Client: The target is a glutathione S-transferase C-terminal domain-containing protein from Gammaproteobacteria: MNILTPWAKASCSPPGERRWACLTRQALGDGMLDAAMLARYEGLVRHPKLQSEAWYKAQLEKIHAALDEIERQADILEALPLEIGTLTLGCALGYLDFRFPELDWRRDHPQAERWFAKFDHQPAMAATRPHV

The starting nanobody, numbered sequentially rather than by an antibody scheme, is: QVQLVESGGGLVRPGGSLRLSCAASGSIFGYLRMGWYRQAPGKQRELVARISVLDRTKYADSVKGRFTISRDNAKNAVYLQMNSLKPEDTAVYYCNAALAGYDGLDYWGQGTQVTVSS

Computed backbone of the complex, before any changes:
Amino acid sequence: MNILTPWAKASCSPPGERRWACLTRQALGDGMLDAAMLARYEGLVRHPKLQSEAWYKAQLEKIHAALDEIERQADILEALPLEIGTLTLGCALGYLDFRFPELDWRRDHPQAERWFAKFDHQPAMAATRPHV
Amino acid sequence: QVQLVESGGGLVRPGGSLRLSCAASGSIFGYLRMGWYRQAPGKQRELVARISVLDRTKYADSVKGRFTISRDNAKNAVYLQMNSLKPEDTAVYYCNAALAGYDGLDYWGQGTQVTVSS
């Protein structure tokens, strides 16, 4: 389900070099979400017979690598507008808070934490957050 | 279901060493982040050390360089080697396990007493 507003989508495809950087950040966030969902399914659904610790660990490694990359570029993220790249990264971090609190992803990623704190307080994000 | 049983606590003089063990039951040990917490009388429970599924470790500042956490997946066990013990380390030590991706599923042992006294 796409929770982005039309204005967020319209502003997320900048031209030129910024377009490639934006799309790369989107792919990073999407990749982190995919790995988190695969790890969750392995822990919840594939219960008795064919569980793979190696597969589960591989998904966690992808999540940690993505977190490290967000940490490395956090100063750049603070200077960027809300667009598909930064929105996807923020949604991915929010998903980890929701489903993976045990990862405690902030402990080794203080710059990402600072960026996400500002990101999560934006009124556009609050207005687009899913409701029960 | 995961059950955690701690052992290795006891009375030791300052400067001494102890090795805590935590045996985990169940077939999902390889999916568990494991950790040691402690609680001294009148204080809140605090993290001492933890080790992730990927063998990444984290230590409280007060124990860095003195304590070492390790795990043995073949034995479904986690260990805390405590060296250079101080009276401030006196507490009940609890083994903790958490399964990532499950909402709020933590497992706790009953605790083992460590007393560092002359």

Consultant: All structures and binding outcomes here are computed predictions, not experimental measurements.

Client: The first trial is K58→N in the binder's CDR2, where lysine rests against target R107. Which binds more tightly, the variant or the start?

Consultant: Neither; they are predicted to be about equivalent, so the start remains the current lead. Asparagine also rests against R107, which suggests that this contact doesn't need lysine.

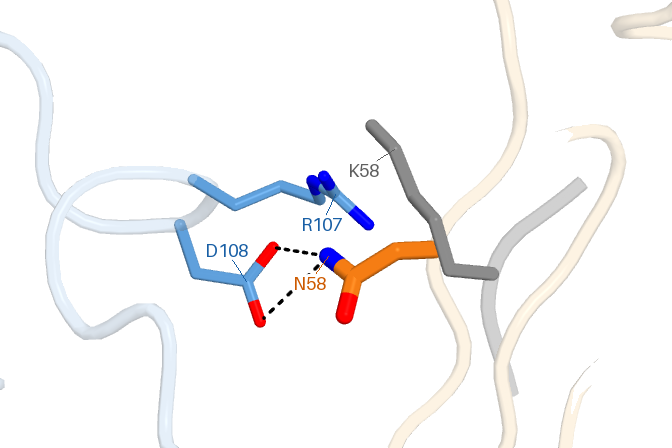
Binder K58→N beside target R107 and D108, with the old side chain gray, the new one orange and target residues blue. Dashes in these pictures mark polar contacts in a single prediction; the text goes by what most predictions agree on, which may be fewer bonds.

Client: Next come Y31→M in CDR1 and L99→I in CDR3. The tyrosine lies against target E42, Q51, E53 and Y56 and hydrogen-bonds to the S52 backbone; the leucine grazes target E102. Better, worse or a tie?

Consultant: Better in the predictions, and this becomes the current lead. Methionine keeps the tyrosine's packing without its hydrogen bond, while isoleucine reaches target Y56. Added packing on that ring may help, though neither mutation is tested alone.

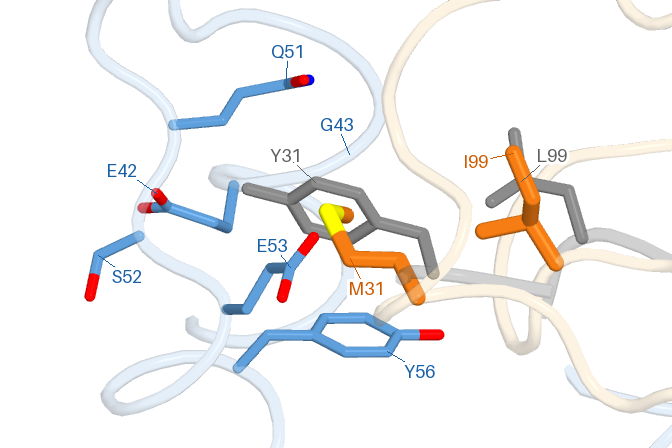
Binder Y31→M and L99→I with target E42, G43, Q51, S52, E53 and Y56.

Client: Binder D103, in CDR3, forms salt bridges with target R40 and R99. Could D103→P boost binding?

Consultant: No, binding is expected to stay level, so the current lead stands. Proline sits against target R99 and P101, perhaps making up for the lost charge pairs.

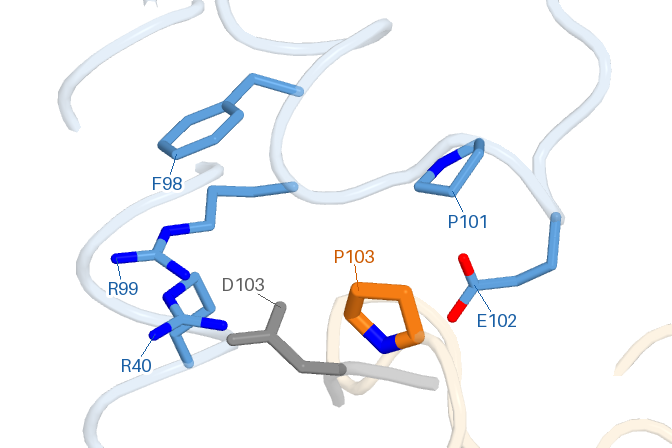
Binder D103→P near target R40, R99 and P101.

Client: Binder R33 skims target E102, L54 in CDR2 lies along target K57, L60, E61 and H64, and G101's backbone hydrogen-bonds to target R40 and E102. Do R33→K, L54→R and G101→S together disrupt association?

Consultant: Yes, predicted association suffers badly, and they are dropped. No reliable bound arrangement emerges. Arginine may suit leucine's helical patch poorly, or serine may strain the glycine's backbone shape, but the effects can't be separated.

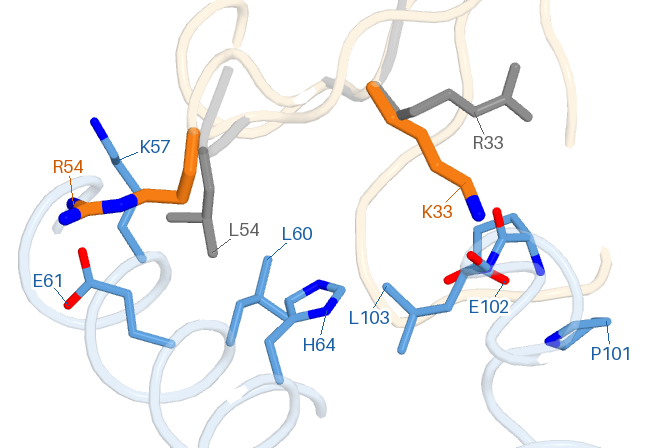
Binder L54→R and R33→K, laid onto the earlier design's pose, near target K57, L60, E61, H64 and E102.

Client: How would you categorise S27→T, L54→T and D103→Y? Binder S27 has no lasting contact, L54 covers that same helical patch, and D103 pairs with target R40 and R99.

Consultant: Affinity-reducing, by prediction, so the current lead stays. The variant's placement is uncertain. Losing leucine's nonpolar reach is a plausible cause; the lost salt bridges are a weaker explanation, since proline is tolerated at binder position 103.

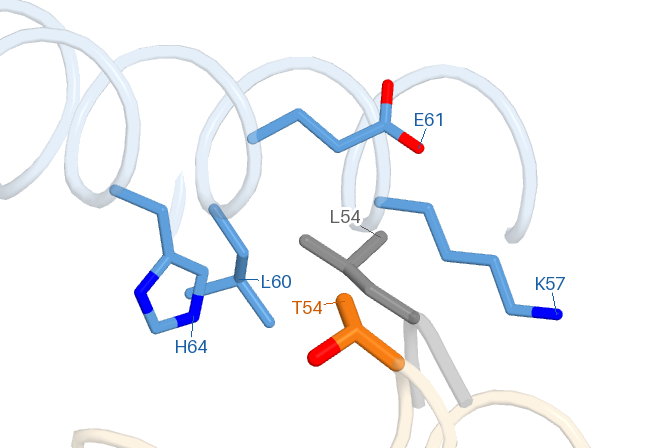
Binder L54→T facing target K57, L60, E61 and H64.

Client: In CDR3, A100 hydrogen-bonds through its backbone to target Y56 and touches target F100 and E102. Which binds more tightly, A100→P or the current lead?

Consultant: The variant is predicted to, and it takes over. Proline keeps the hydrogen bond and contacts target E102 and L103. Binder I28 replaces M31 against target E53, and binder Y102's backbone bonds to target R40, while D103 loses its salt bridges. The ring probably steadies a useful loop shape.

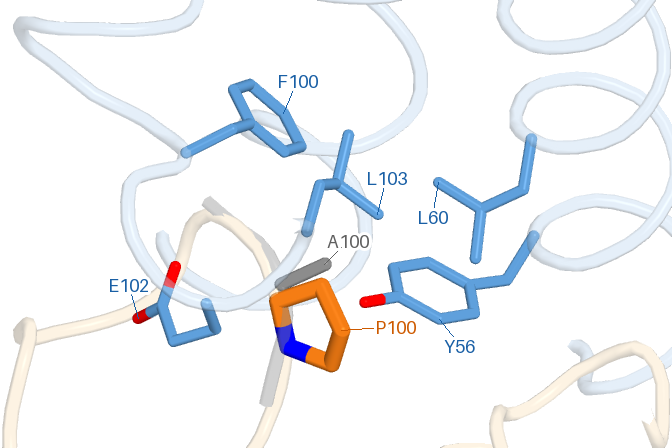
Binder A100→P among target Y56, L60, F100, E102 and L103.

Client: Binder V53, in CDR2, nestles against target Y56, K57 and L60. Is V53→I better, worse or a tie?

Consultant: Far worse as modelled, so valine stays. There is no dependable complex to inspect, but the site may be too snug for one more carbon.

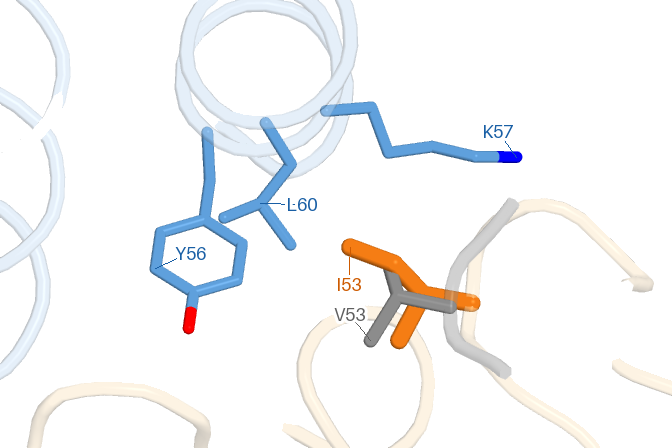
Binder V53→I against target Y56, K57 and L60.

Client: Could G30→V, I99→L and P100→I boost binding? Binder G30 grazes target E53 and K57, and I99 brushes target Y56 and E102. P100 bonds to Y56 and touches target E102 and L103.

Consultant: No, they are expected to reduce it sharply, and none is kept. The binder finds no convincing placement. Replacing both glycine and proline may upset loop geometry, though no single mutation can be blamed.

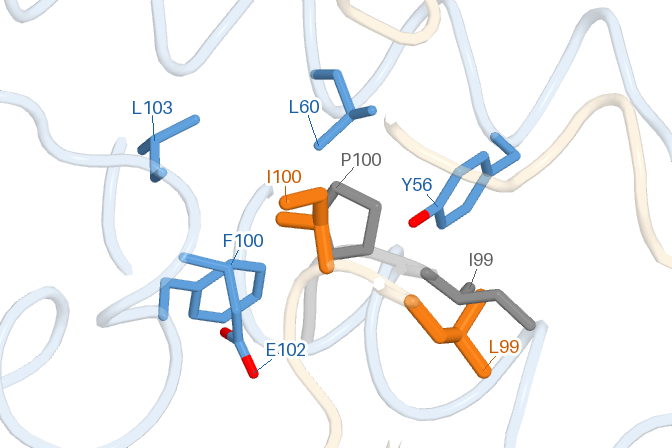
Binder P100→I and I99→L near target Y56, L60, F100, E102 and L103.

Client: Does G30→Y alone, replacing that lightly touching CDR1 glycine, disrupt association?

Consultant: Yes, severely in the prediction, so glycine stays. Tyrosine meets target S52, E53 and Y56, and some contacts appear elsewhere, but binder I28 leaves target Q51 and E53, and binder Y102 loses its bond to target R40. The added bulk seems to shift how the loops sit.

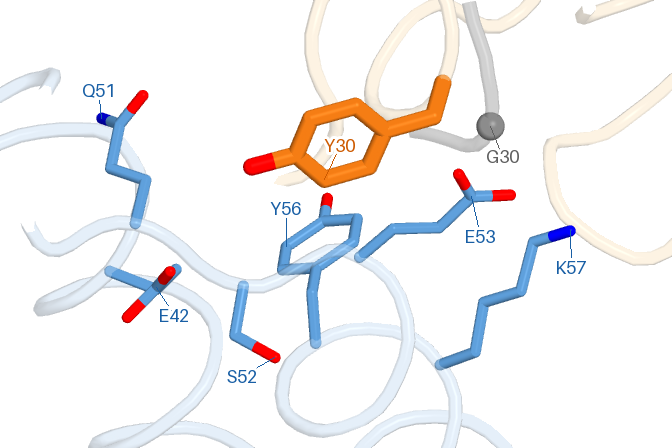
Binder G30→Y beside target S52, E53, Y56 and K57.

Client: Categorise G30→D with A98→P. The glycine borders target E53 and K57, and the CDR3 alanine rests on target E102.

Consultant: Strongly affinity-reducing, as computed, and both are discarded. Without a trustworthy complex, the reasons are guesses: aspartate could repel E53, position 30 may need glycine, or proline could distort the base of CDR3.

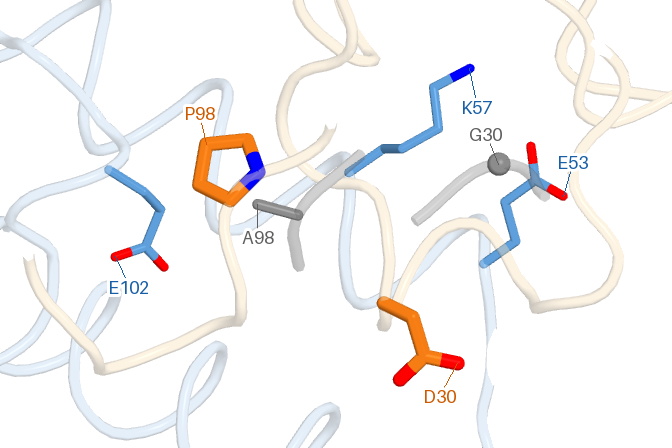
Binder A98→P and G30→D with target E53, K57 and E102.

Client: In the current lead, K58 touches target R107 and also forms a salt bridge with target D108. Which binds more tightly now, this design or its K58→N variant?

Consultant: The variant, according to the predictions, and it becomes the current lead. Asparagine keeps the R107 contact and hydrogen-bonds to D108. That bond is absent in the earlier tie, so the intervening mutations may position it better. The contacts don't explain why it beats a salt bridge.

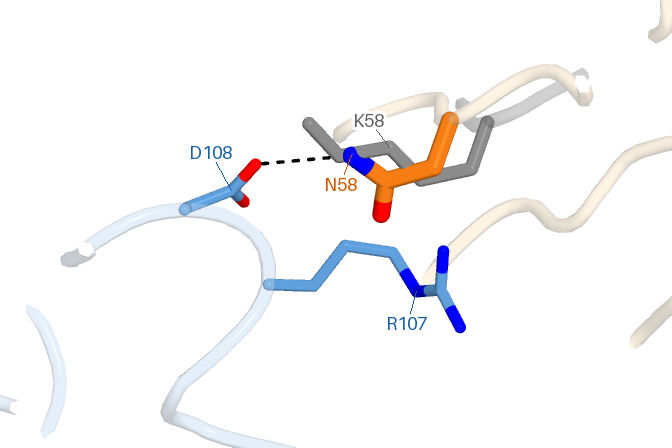
Binder K58→N next to target R107 and D108.

Client: Binder P100 now bonds to target Y56 and leans on target L103. Is P100→K better, worse or a tie?

Consultant: Much worse in predicted binding, so proline remains. Lysine keeps both contacts and adds target F100, but contacts around target E102 rearrange: binder R33 trades a hydrogen bond for a salt bridge, while A98 and G101 lose their hold. Proline's rigidity probably matters more than extra reach.

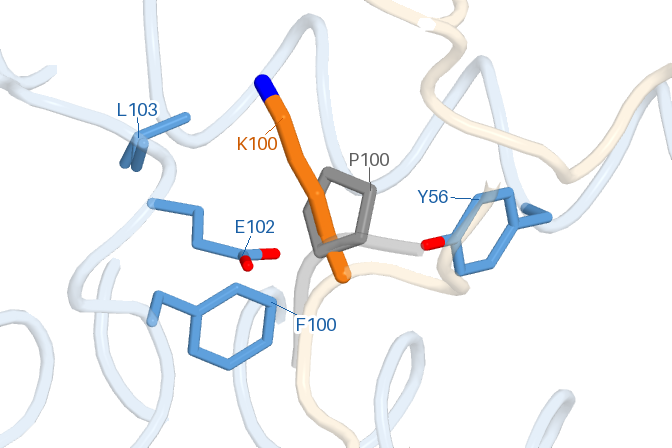
Binder P100→K with target Y56, F100, E102 and L103.

Client: Binder A98 sits against target E102. Could A98→E boost binding?

Consultant: No, computed binding falls steeply, and the current lead is unchanged. Glutamate puts a negative charge beside E102, and despite some new contacts, binder R50 loses its salt bridge to target D104. Repulsion may unsettle the interface in this setting.

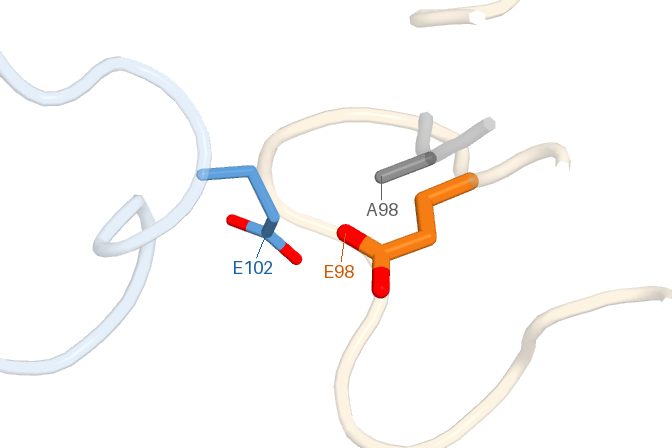
Binder A98→E beside target E102.

Client: Do A98→E, I99→R and Y102→N together disrupt association? The alanine touches target E102, and the isoleucine skims target Y56 and E102. The tyrosine covers target G43 and L44, its backbone bonding to target R40.

Consultant: No, association is predicted to improve, and all three enter the current lead. Arginine lies against target G43 and hydrogen-bonds to its backbone, while asparagine makes only glancing contacts. Binder P100 shifts from target L103 to L60 and F100, and binder D103 regains its salt bridge to R40. Glutamate still neighbours E102, so its companions apparently compensate, perhaps through arginine's positive charge and new anchor.

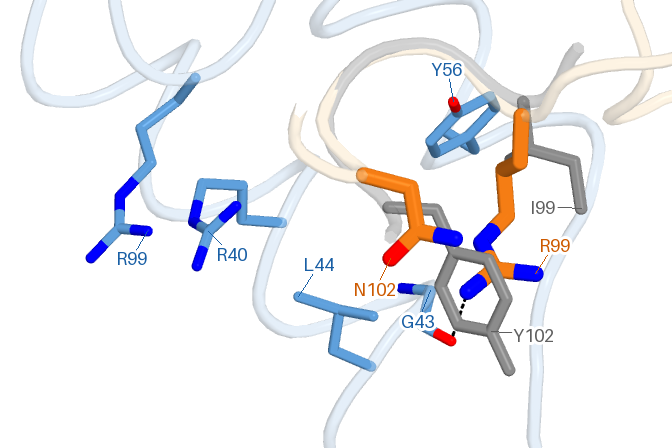
Binder Y102→N and I99→R near target R40, G43, L44, Y56 and R99.

Client: Categorise I28→V, V53→T and E98→P. The isoleucine touches target Q51, the valine meets target Y56, K57 and L60, and the glutamate presses against target E102.

Consultant: Heavily affinity-reducing in the prediction, so none carries forward. No credible binding position appears. Threonine may bring a hydroxyl into nonpolar packing, and proline may again distort CDR3, but neither is isolated.

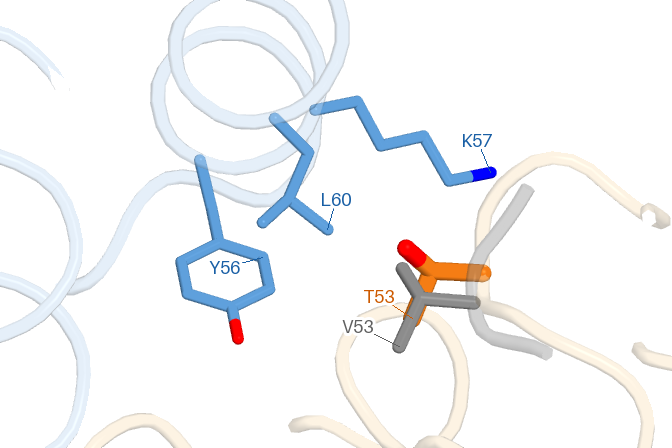
Binder V53→T facing target Y56, K57 and L60.

Client: Now take I28→V, R33→T and L105→V. Binder I28 touches target Q51, while R33 in CDR1 and L105 in CDR3 have no persistent contact. Which binds more tightly, the variant or the current lead?

Consultant: The variant is modelled as tighter and becomes the current lead. Binder V28 only brushes target P48, Q51 and E53, and the other two still make no stable contact, so the contacts don't explain the gain.

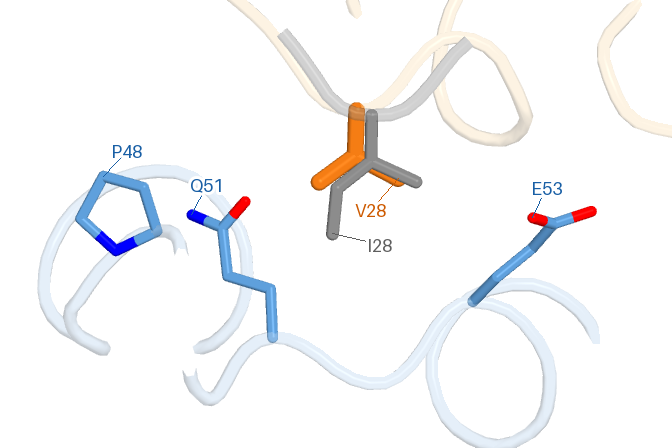
Binder I28→V near target P48, Q51 and E53.

Client: Which design is best overall?

Consultant: That one, with a confidently modelled interface and far better predicted binding than the start. It carries I28→V, Y31→M, R33→T, K58→N, A98→E, L99→R, A100→P, Y102→N and L105→V: QVQLVESGGGLVRPGGSLRLSCAASGSVFGMLTMGWYRQAPGKQRELVARISVLDRTNYADSVKGRFTISRDNAKNAVYLQMNSLKPEDTAVYYCNAERPGNDGVDYWGQGTQVTVSS

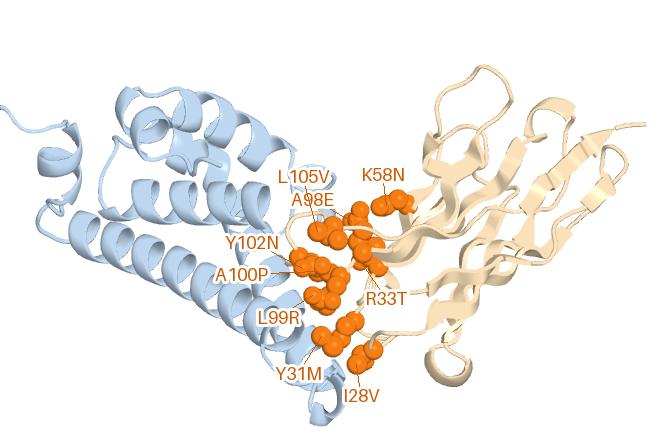
The whole final complex, with the target pale blue, the binder pale orange and side chains that differ from the start as orange spheres.

Client: What does this target want from a binder?

Consultant: The predictions favor closely fitting nonpolar side chains on its helices: binder M31 against target E42, Q51 and Y56, and binder V53 and L54 along the face from Y56 to H64. Polar residues flank them, with binder R56 bonding to target H64 and binder N58 resting on target R107.

In CDR3, they favor proline at 100 against target Y56, L60 and F100, and glycine at 101 making backbone bonds to target R40 and E102. Binder R99 anchors on target G43. Binder D103 pairs with the target's R40 and R99, although proline ties there in an earlier design.

They argue against bulk at binder position 30, enlarging V53, replacing P100, and adding E98 without its accompanying mutations. Replacing L54 or putting proline at 98 also looks unfavorable, though that evidence comes only from combined mutations.